Nanobody design against a DUF4258 domain-containing protein from Rhodospirillales

The surface that the nanobody covers on this DUF4258 domain-containing protein combines one face of a helix near the N-terminus with a neighbouring stretch of strand and loop. All structures and binding effects described here are predicted by computation, and none comes from an experiment.

Target sequence: MYEDEAETIRTMMRARARIIYSKHADRERMPEREITDRDVRTVLETCLEITQIRENDQGPVWSVEGHDLDGRRLRICVAVKARRNIVIVVTTIELK

Starting nanobody: EVQLVESGGGLVQAGGSLRLSCVASGIITRRDILAWYRQPPGNERDWVATIVVKAIEYADSVKGRFTVSRDNAKNTLYLQMNSLEPEDTATYYCWDYNRKIWGQGTLVTVSS

Residues are numbered sequentially along each chain, without an antibody numbering scheme. At the start, the nanobody's CDR1 and CDR2 meet the helix around target Asp4, Glu7, Thr8 and Thr11. CDR2 also reaches the target loop at Ala82 and Arg83, while CDR3 lies against target Ala15 and Asn85. Each trial makes one mutation in the reference, the best design so far, and is compared with it.

Trial 1. Changing Tyr97 to His in CDR3 leaves predicted affinity about the same. The tyrosine rests against target Ala15 and Asn85, whereas the smaller histidine only grazes them. That packing appears to contribute little in the starting design, which remains the reference.

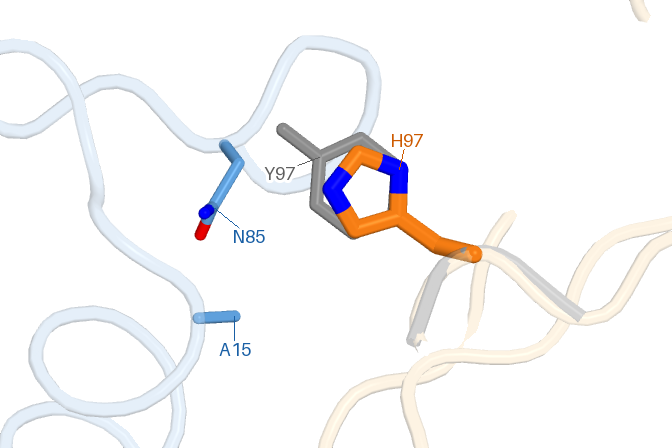
Tyr97 to His near target Ala15 and Asn85, with the old side chain in gray, the new one in orange and target residues in blue. Only one of the repeated predictions is pictured each time, with dashes for its possible hydrogen bonds; the text goes by what most predictions agree on, which may be fewer bonds.

Trial 2. Arg31 to Asp, in CDR1, is predicted to destabilize the complex greatly. The arginine forms a salt bridge with target Glu7, although it also sits near the positive target Arg14. The variant has no reliable binding pose. Reversing the charge probably turns attraction to Glu7 into repulsion, which any attraction to Arg14 fails to offset. Arg31 stays.

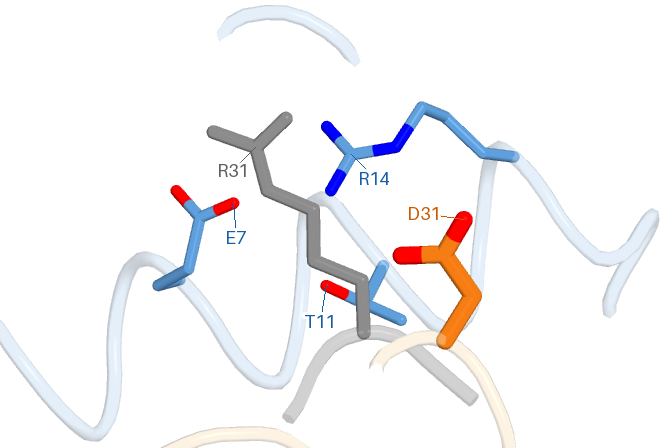
Arg31 to Asp, shown with target Glu7, Thr11 and Arg14.

Trial 3. With Val52 to Lys in CDR2, the design ranks far lower. Valine fits against target Thr8, Thr11 and Ala82, where the helix and loop meet, and the lysine variant cannot be placed with confidence. A long, charged side chain is probably hard to accommodate in a spot that suits a compact, nonpolar one. The mutation is dropped.

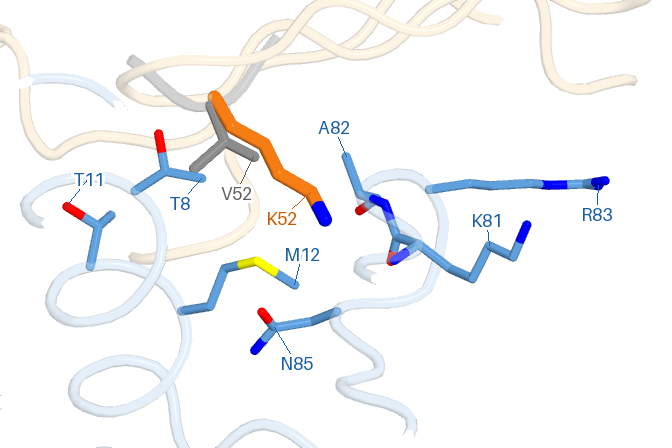
Val52 to Lys, laid onto the reference pose near target Thr8, Thr11 and Ala82.

Trial 4. Predicted affinity increases when CDR1 Ile33 is changed to Phe. Isoleucine packs only against target Asn85, while the phenyl ring also reaches Thr11, Met12 and Ala15 on the helix. The broad ring likely helps by covering these largely nonpolar side chains. Elsewhere, nanobody Tyr97 gains packing against target Arg83 and a hydrogen bond to its backbone, while Thr50 loses contact with that residue. One close pairing of like charges, nanobody Arg31 with target Arg14, gives way to another, nanobody Asp32 with target Glu7. The Phe33 design becomes the reference.

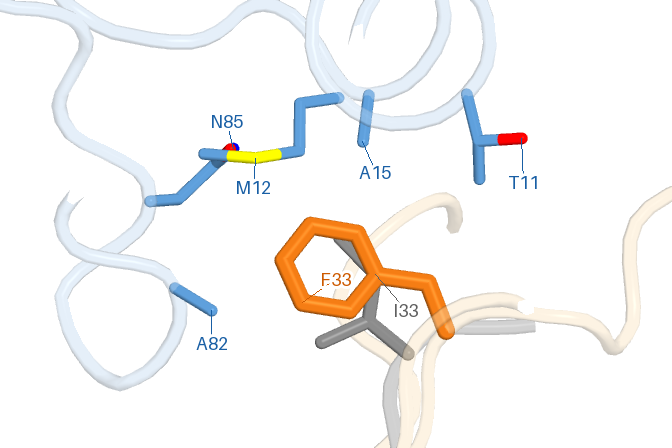
Ile33 to Phe, shown with target Thr11, Met12, Ala15, Ala82 and Asn85.

Trial 5. Arg30 to Lys, also in CDR1, makes no appreciable difference to the ranking. Although Arg30 pairs with target Asp4 in the starting design, in the current reference it merely brushes target Arg14. Lysine makes no lasting contact. The swap preserves the charge and seems to have little to disturb, so the reference is unchanged.

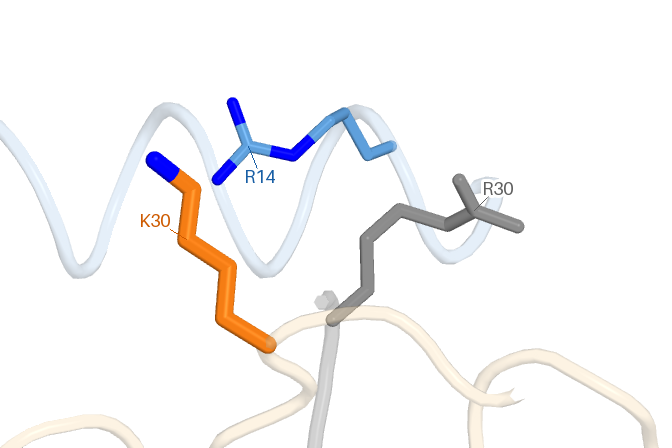
Arg30 to Lys beside target Arg14.

Trial 6. Replacing Phe33 with Leu lowers predicted affinity sharply. The ring lies across target Thr11, Met12, Ala15 and Asn85, and with leucine no dependable pose emerges. Leucine is also hydrophobic, so the result suggests that the reach and flat shape of the ring matter as well as its nonpolar character. Phe33 is retained.

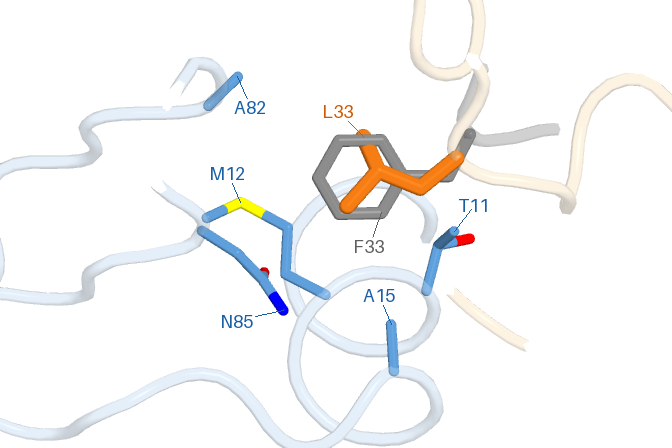
Phe33 to Leu, shown with target Thr11, Met12, Ala15, Ala82 and Asn85.

Trial 7. The CDR2 mutation Glu57 to His ranks far below the reference. Here the glutamate only lightly touches target Ala82 and Arg83, and the histidine variant has no well-defined pose. Such light contact does not explain so large a loss. Glu57 does hydrogen bond to the backbone of both residues in the starting design, and its negative charge may suit a segment carrying target Lys81 and Arg83. Glu57 stays.

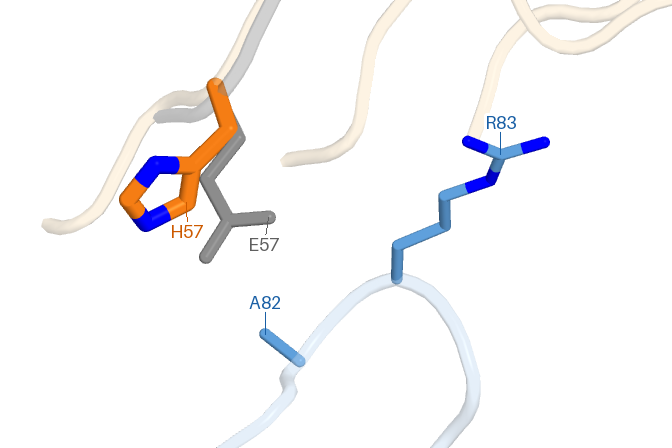
Glu57 to His, laid onto the reference pose beside target Ala82 and Arg83.

Trial 8. For Phe33 to Ala, the prediction is a strongly destabilized complex. A methyl group cannot span the distance from target Thr11, Met12 and Ala15 to Asn85 as the ring does, and the variant's placement is uncertain. As with leucine, the likely cause is lost packing between the helix and Asn85. The reference keeps Phe33.

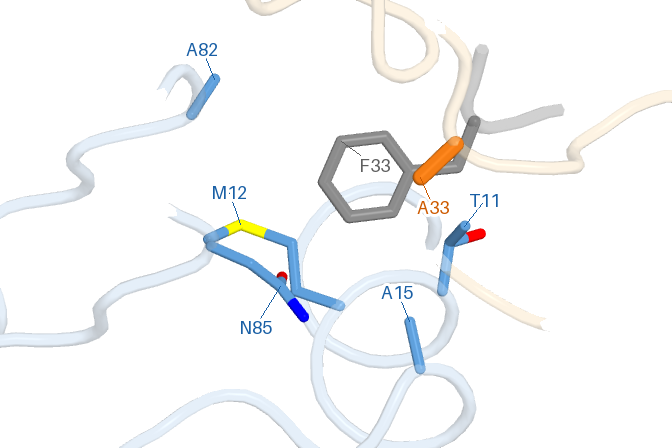
Phe33 to Ala, shown with target Thr11, Met12, Ala15, Ala82 and Asn85.

Trial 9. Val52 to Pro brings a large decrease in predicted affinity. In this reference valine packs against target Thr8 and Thr11, and proline keeps only Thr8. Nanobody Lys100 also loses its hydrogen bond to the backbone of target Ala15. Renewed packing of nanobody Thr50 on target Arg83 and the separation of nanobody Asp32 from target Glu7 do not compensate. Proline is small and nonpolar, but it restricts the backbone and may distort CDR2. Together with lysine, it suggests that valine's particular shape matters, and Val52 is kept.

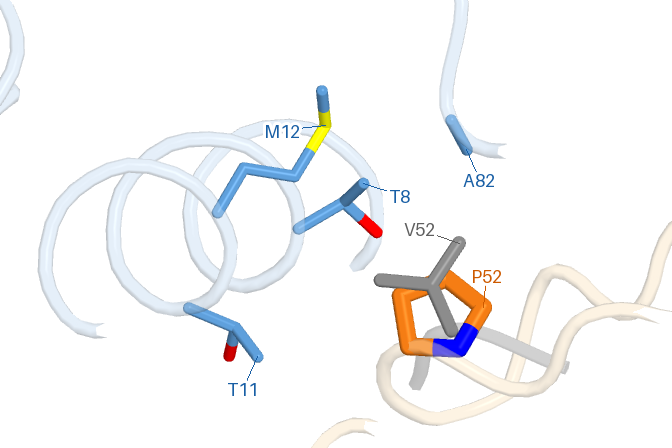
Val52 to Pro, shown with target Thr8, Thr11, Met12 and Ala82.

Trial 10. Mutating Thr50 to Ile in CDR2 puts the design much lower in the ranking. Threonine sits against target Ala82, and the isoleucine variant yields no trustworthy pose. Both side chains are branched, but isoleucine is larger and has no hydroxyl. Either crowding against the target loop or the loss of that polar group could be responsible. The mutation is not kept.

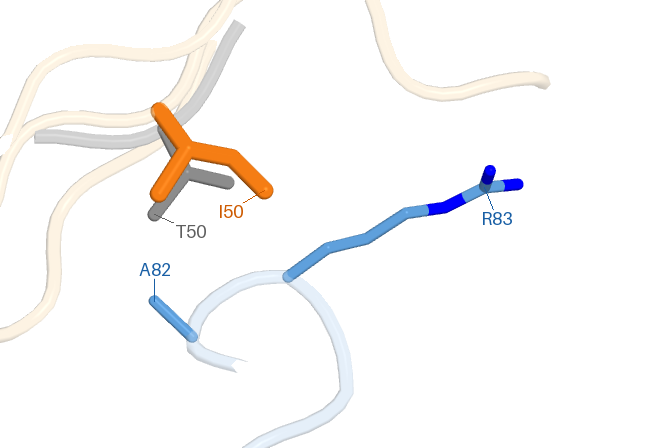
Thr50 to Ile, laid onto the reference pose beside target Ala82 and Arg83.

Trial 11. Asn98 to Gln, in CDR3, is predicted to stabilize the complex. Asparagine makes only glancing contact with target Arg14 and Ala15, whereas glutamine packs against Ala15. The extra methylene group plausibly lets the side chain reach the helix while keeping the same polar amide. The design with Phe33 and Gln98 becomes the reference.

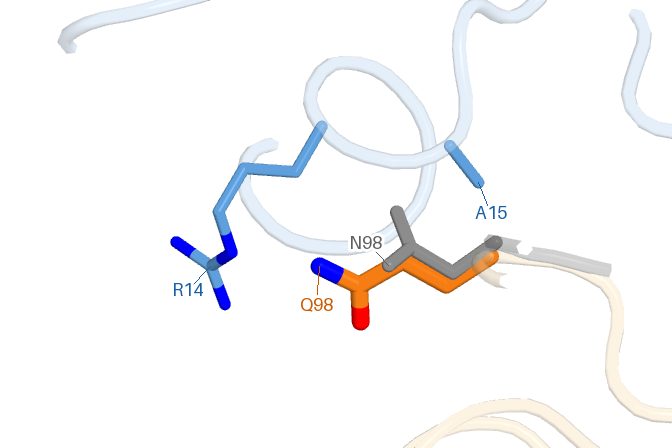
Asn98 to Gln near target Arg14 and Ala15.

Trial 12. Predicted affinity decreases steeply with Thr50 to Phe. The threonine still rests on target Ala82, and the phenylalanine variant cannot be positioned reliably. As with isoleucine, a larger nonpolar group replaces a small polar one, probably where there is little spare room. Thr50 stays.

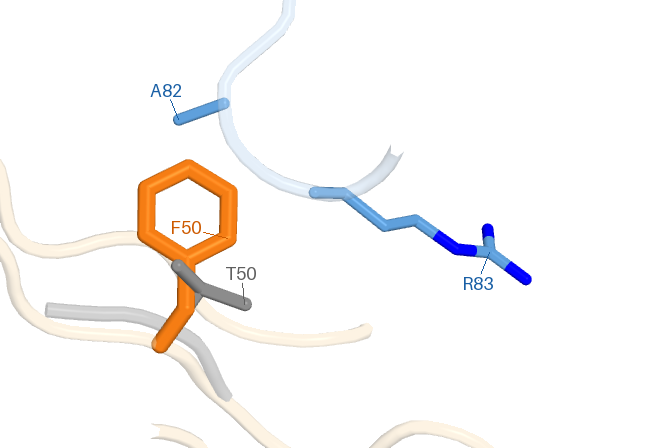
Thr50 to Phe, laid onto the reference pose beside target Ala82 and Arg83.

Trial 13. After Lys54 to Ala in CDR2, the design ranks about level with the reference. Lysine packs against target Asp4 and forms a salt bridge with it. Alanine gives up the bridge but packs against Asp4 and Glu5, and its backbone hydrogen bonds to target Thr8. Nanobody Val52 also gains a backbone hydrogen bond to Thr8, along with packing on target Met12. Among other shifts, the salt bridge from nanobody Arg30 to target Glu7, present in this reference, disappears, as does the Lys100 hydrogen bond to target Ala15. A closer fit of CDR2 to the helix may balance these losses. The reference keeps Lys54.

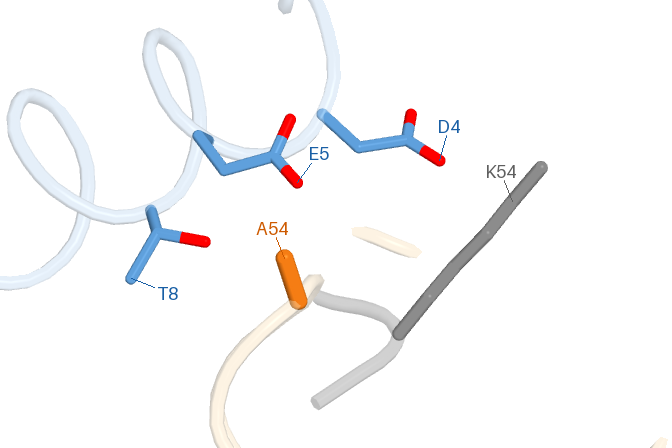
Lys54 to Ala, shown with target Asp4, Glu5 and Thr8.

Trial 14. Phe33 to Ile, which restores the starting residue, is predicted to destabilize the complex substantially. The ring here contacts target Thr11, Met12, Ala15, Ala82 and Asn85, while isoleucine only skims Thr11, Ala15 and Asn85. Nanobody Tyr97 loses its packing and hydrogen bond with target Arg83. Salt bridges form from nanobody Arg30 to target Asp4 and from Arg31 to target Glu7, but they apparently cannot replace the interactions that accompany the ring. Phe33 remains.

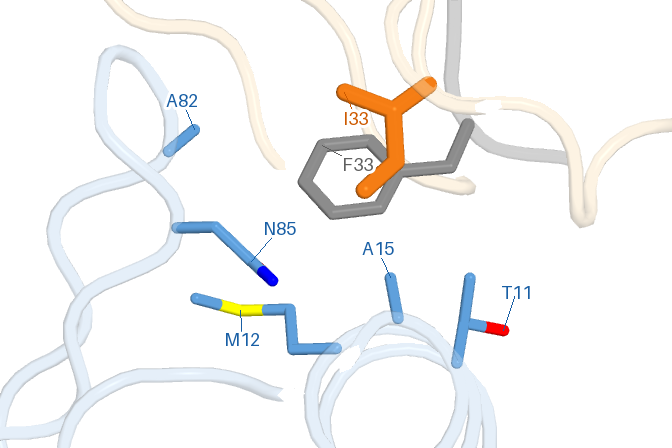
Phe33 to Ile, shown with target Thr11, Met12, Ala15, Ala82 and Asn85.

Trial 15. The design ranks higher with Ala55 to Tyr in CDR2. Alanine has no persistent contact with the target, but tyrosine reaches target Trp62 and Val80 on the strands, as well as Ala82. Nanobody Glu57 also packs on Ala82 and hydrogen bonds to the backbone of Ala82 and Arg83, while Lys100 loses its hydrogen bond to target Ala15. The gain likely comes from covering an unused hydrophobic patch with an aromatic ring, perhaps helped by the closer hold on the loop. Tyr55 joins Phe33 and Gln98 in the new reference.

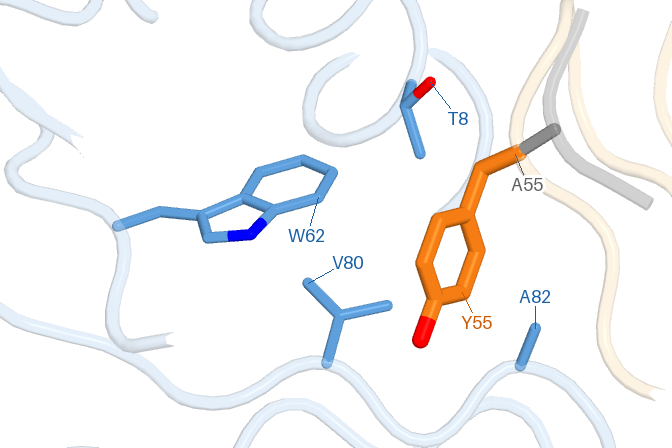
Ala55 to Tyr, shown with target Thr8, Trp62, Val80 and Ala82.

Trial 16. Phe33 to Arg decreases predicted affinity. Arginine keeps the packing on target Asn85 and hydrogen bonds to the backbone of target Ala82 and Arg83, but gives up the ring's contacts with Thr11, Met12 and Ala15. Nanobody Arg30 gains a salt bridge to target Asp4, and Tyr55 a hydrogen bond to the backbone of target Val80. Meanwhile, Val52 loses its packing on target Thr8 and Glu57 its packing on Ala82. The new polar bonds seem to repay only part of the lost packing, so Phe33 stays.

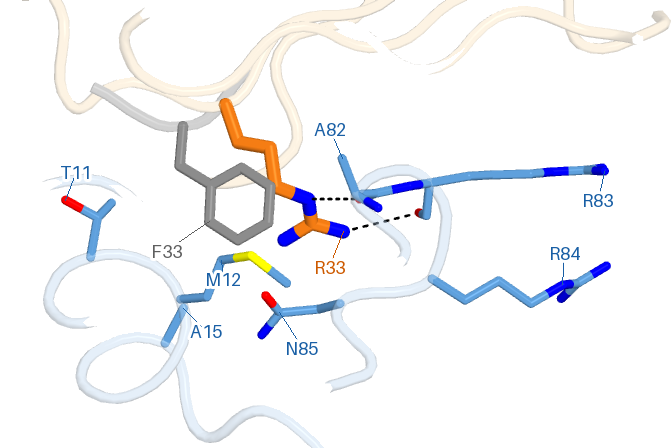
Phe33 to Arg, shown with target Thr11, Met12, Ala15, Ala82, Arg83 and Asn85.

Trial 17. With Gln98 to Tyr, predicted affinity is essentially unchanged. In this reference glutamine lies only loosely against target Thr11 and Ala15, while tyrosine packs on Arg14 and Ala15. The added contact brings no clear benefit, perhaps because this position needs only enough length to reach the helix. Gln98 is retained.

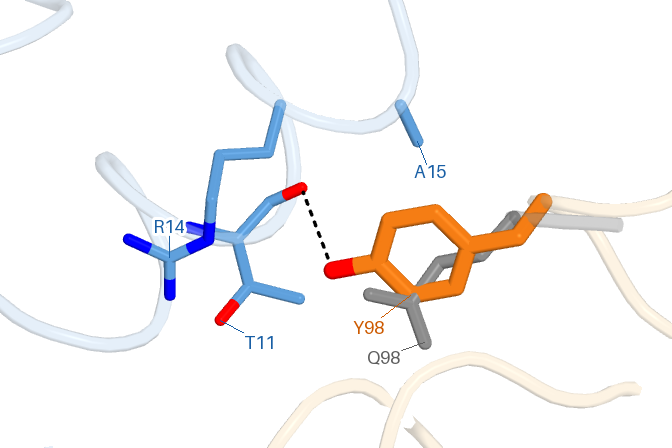
Gln98 to Tyr near target Thr11, Arg14 and Ala15.

Trial 18. Thr50 to Trp ranks far lower than the reference. Threonine's contact with target Ala82 gives way to a complex with no credible pose. Isoleucine, phenylalanine and tryptophan all add bulk and remove the hydroxyl. Limited space is therefore a reasonable inference, although a need for the hydroxyl cannot be excluded. The reference stands.

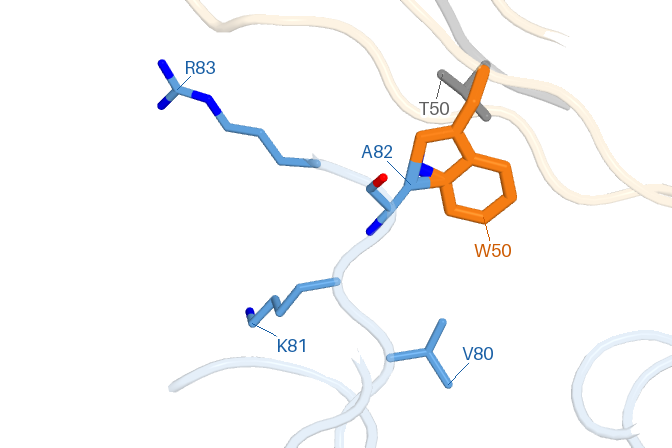
Thr50 to Trp, laid onto the reference pose near target Val80, Lys81, Ala82 and Arg83.

The best design overall carries Ile33 to Phe, Asn98 to Gln and Ala55 to Tyr. It ranks far higher than the starting nanobody, and its interface is predicted with confidence.

Final nanobody: EVQLVESGGGLVQAGGSLRLSCVASGIITRRDFLAWYRQPPGNERDWVATIVVKYIEYADSVKGRFTVSRDNAKNTLYLQMNSLEPEDTATYYCWDYQRKIWGQGTLVTVSS

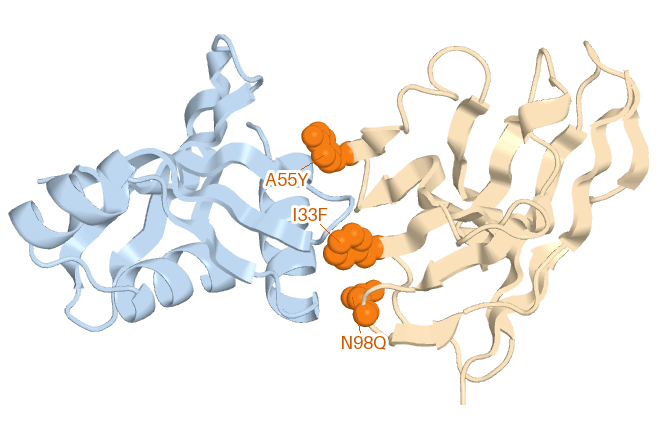
The whole final complex, with the target in pale blue, the nanobody in pale orange and the side chains that differ from the start as orange spheres.

For this target, the predictions favor aromatic rings on two largely nonpolar patches. Phe at nanobody position 33 covers target Thr11, Met12, Ala15 and Asn85, and Tyr at 55 covers target Trp62, Val80 and Ala82. Nearby they favor compact residues, with Val52 against target Thr8 and Thr11 and Thr50 against Ala82. The target loop is also held through backbone hydrogen bonds from Glu57 and Tyr97, with Trp47 packing on Arg83, while Val53 rests on the acidic end of the helix.

Position 98 does better with Gln than with Asn, and about as well with Tyr. Lys at 30, Ala at 54 and His at 97 are tolerated in the designs where they are tried, so a salt bridge or a contact is not necessarily essential. The predictions argue against Leu, Ile, Ala or Arg at 33, larger hydrophobic residues at 50, Lys or Pro at 52, His in place of Glu57, and a negative charge at 31 near target Glu7.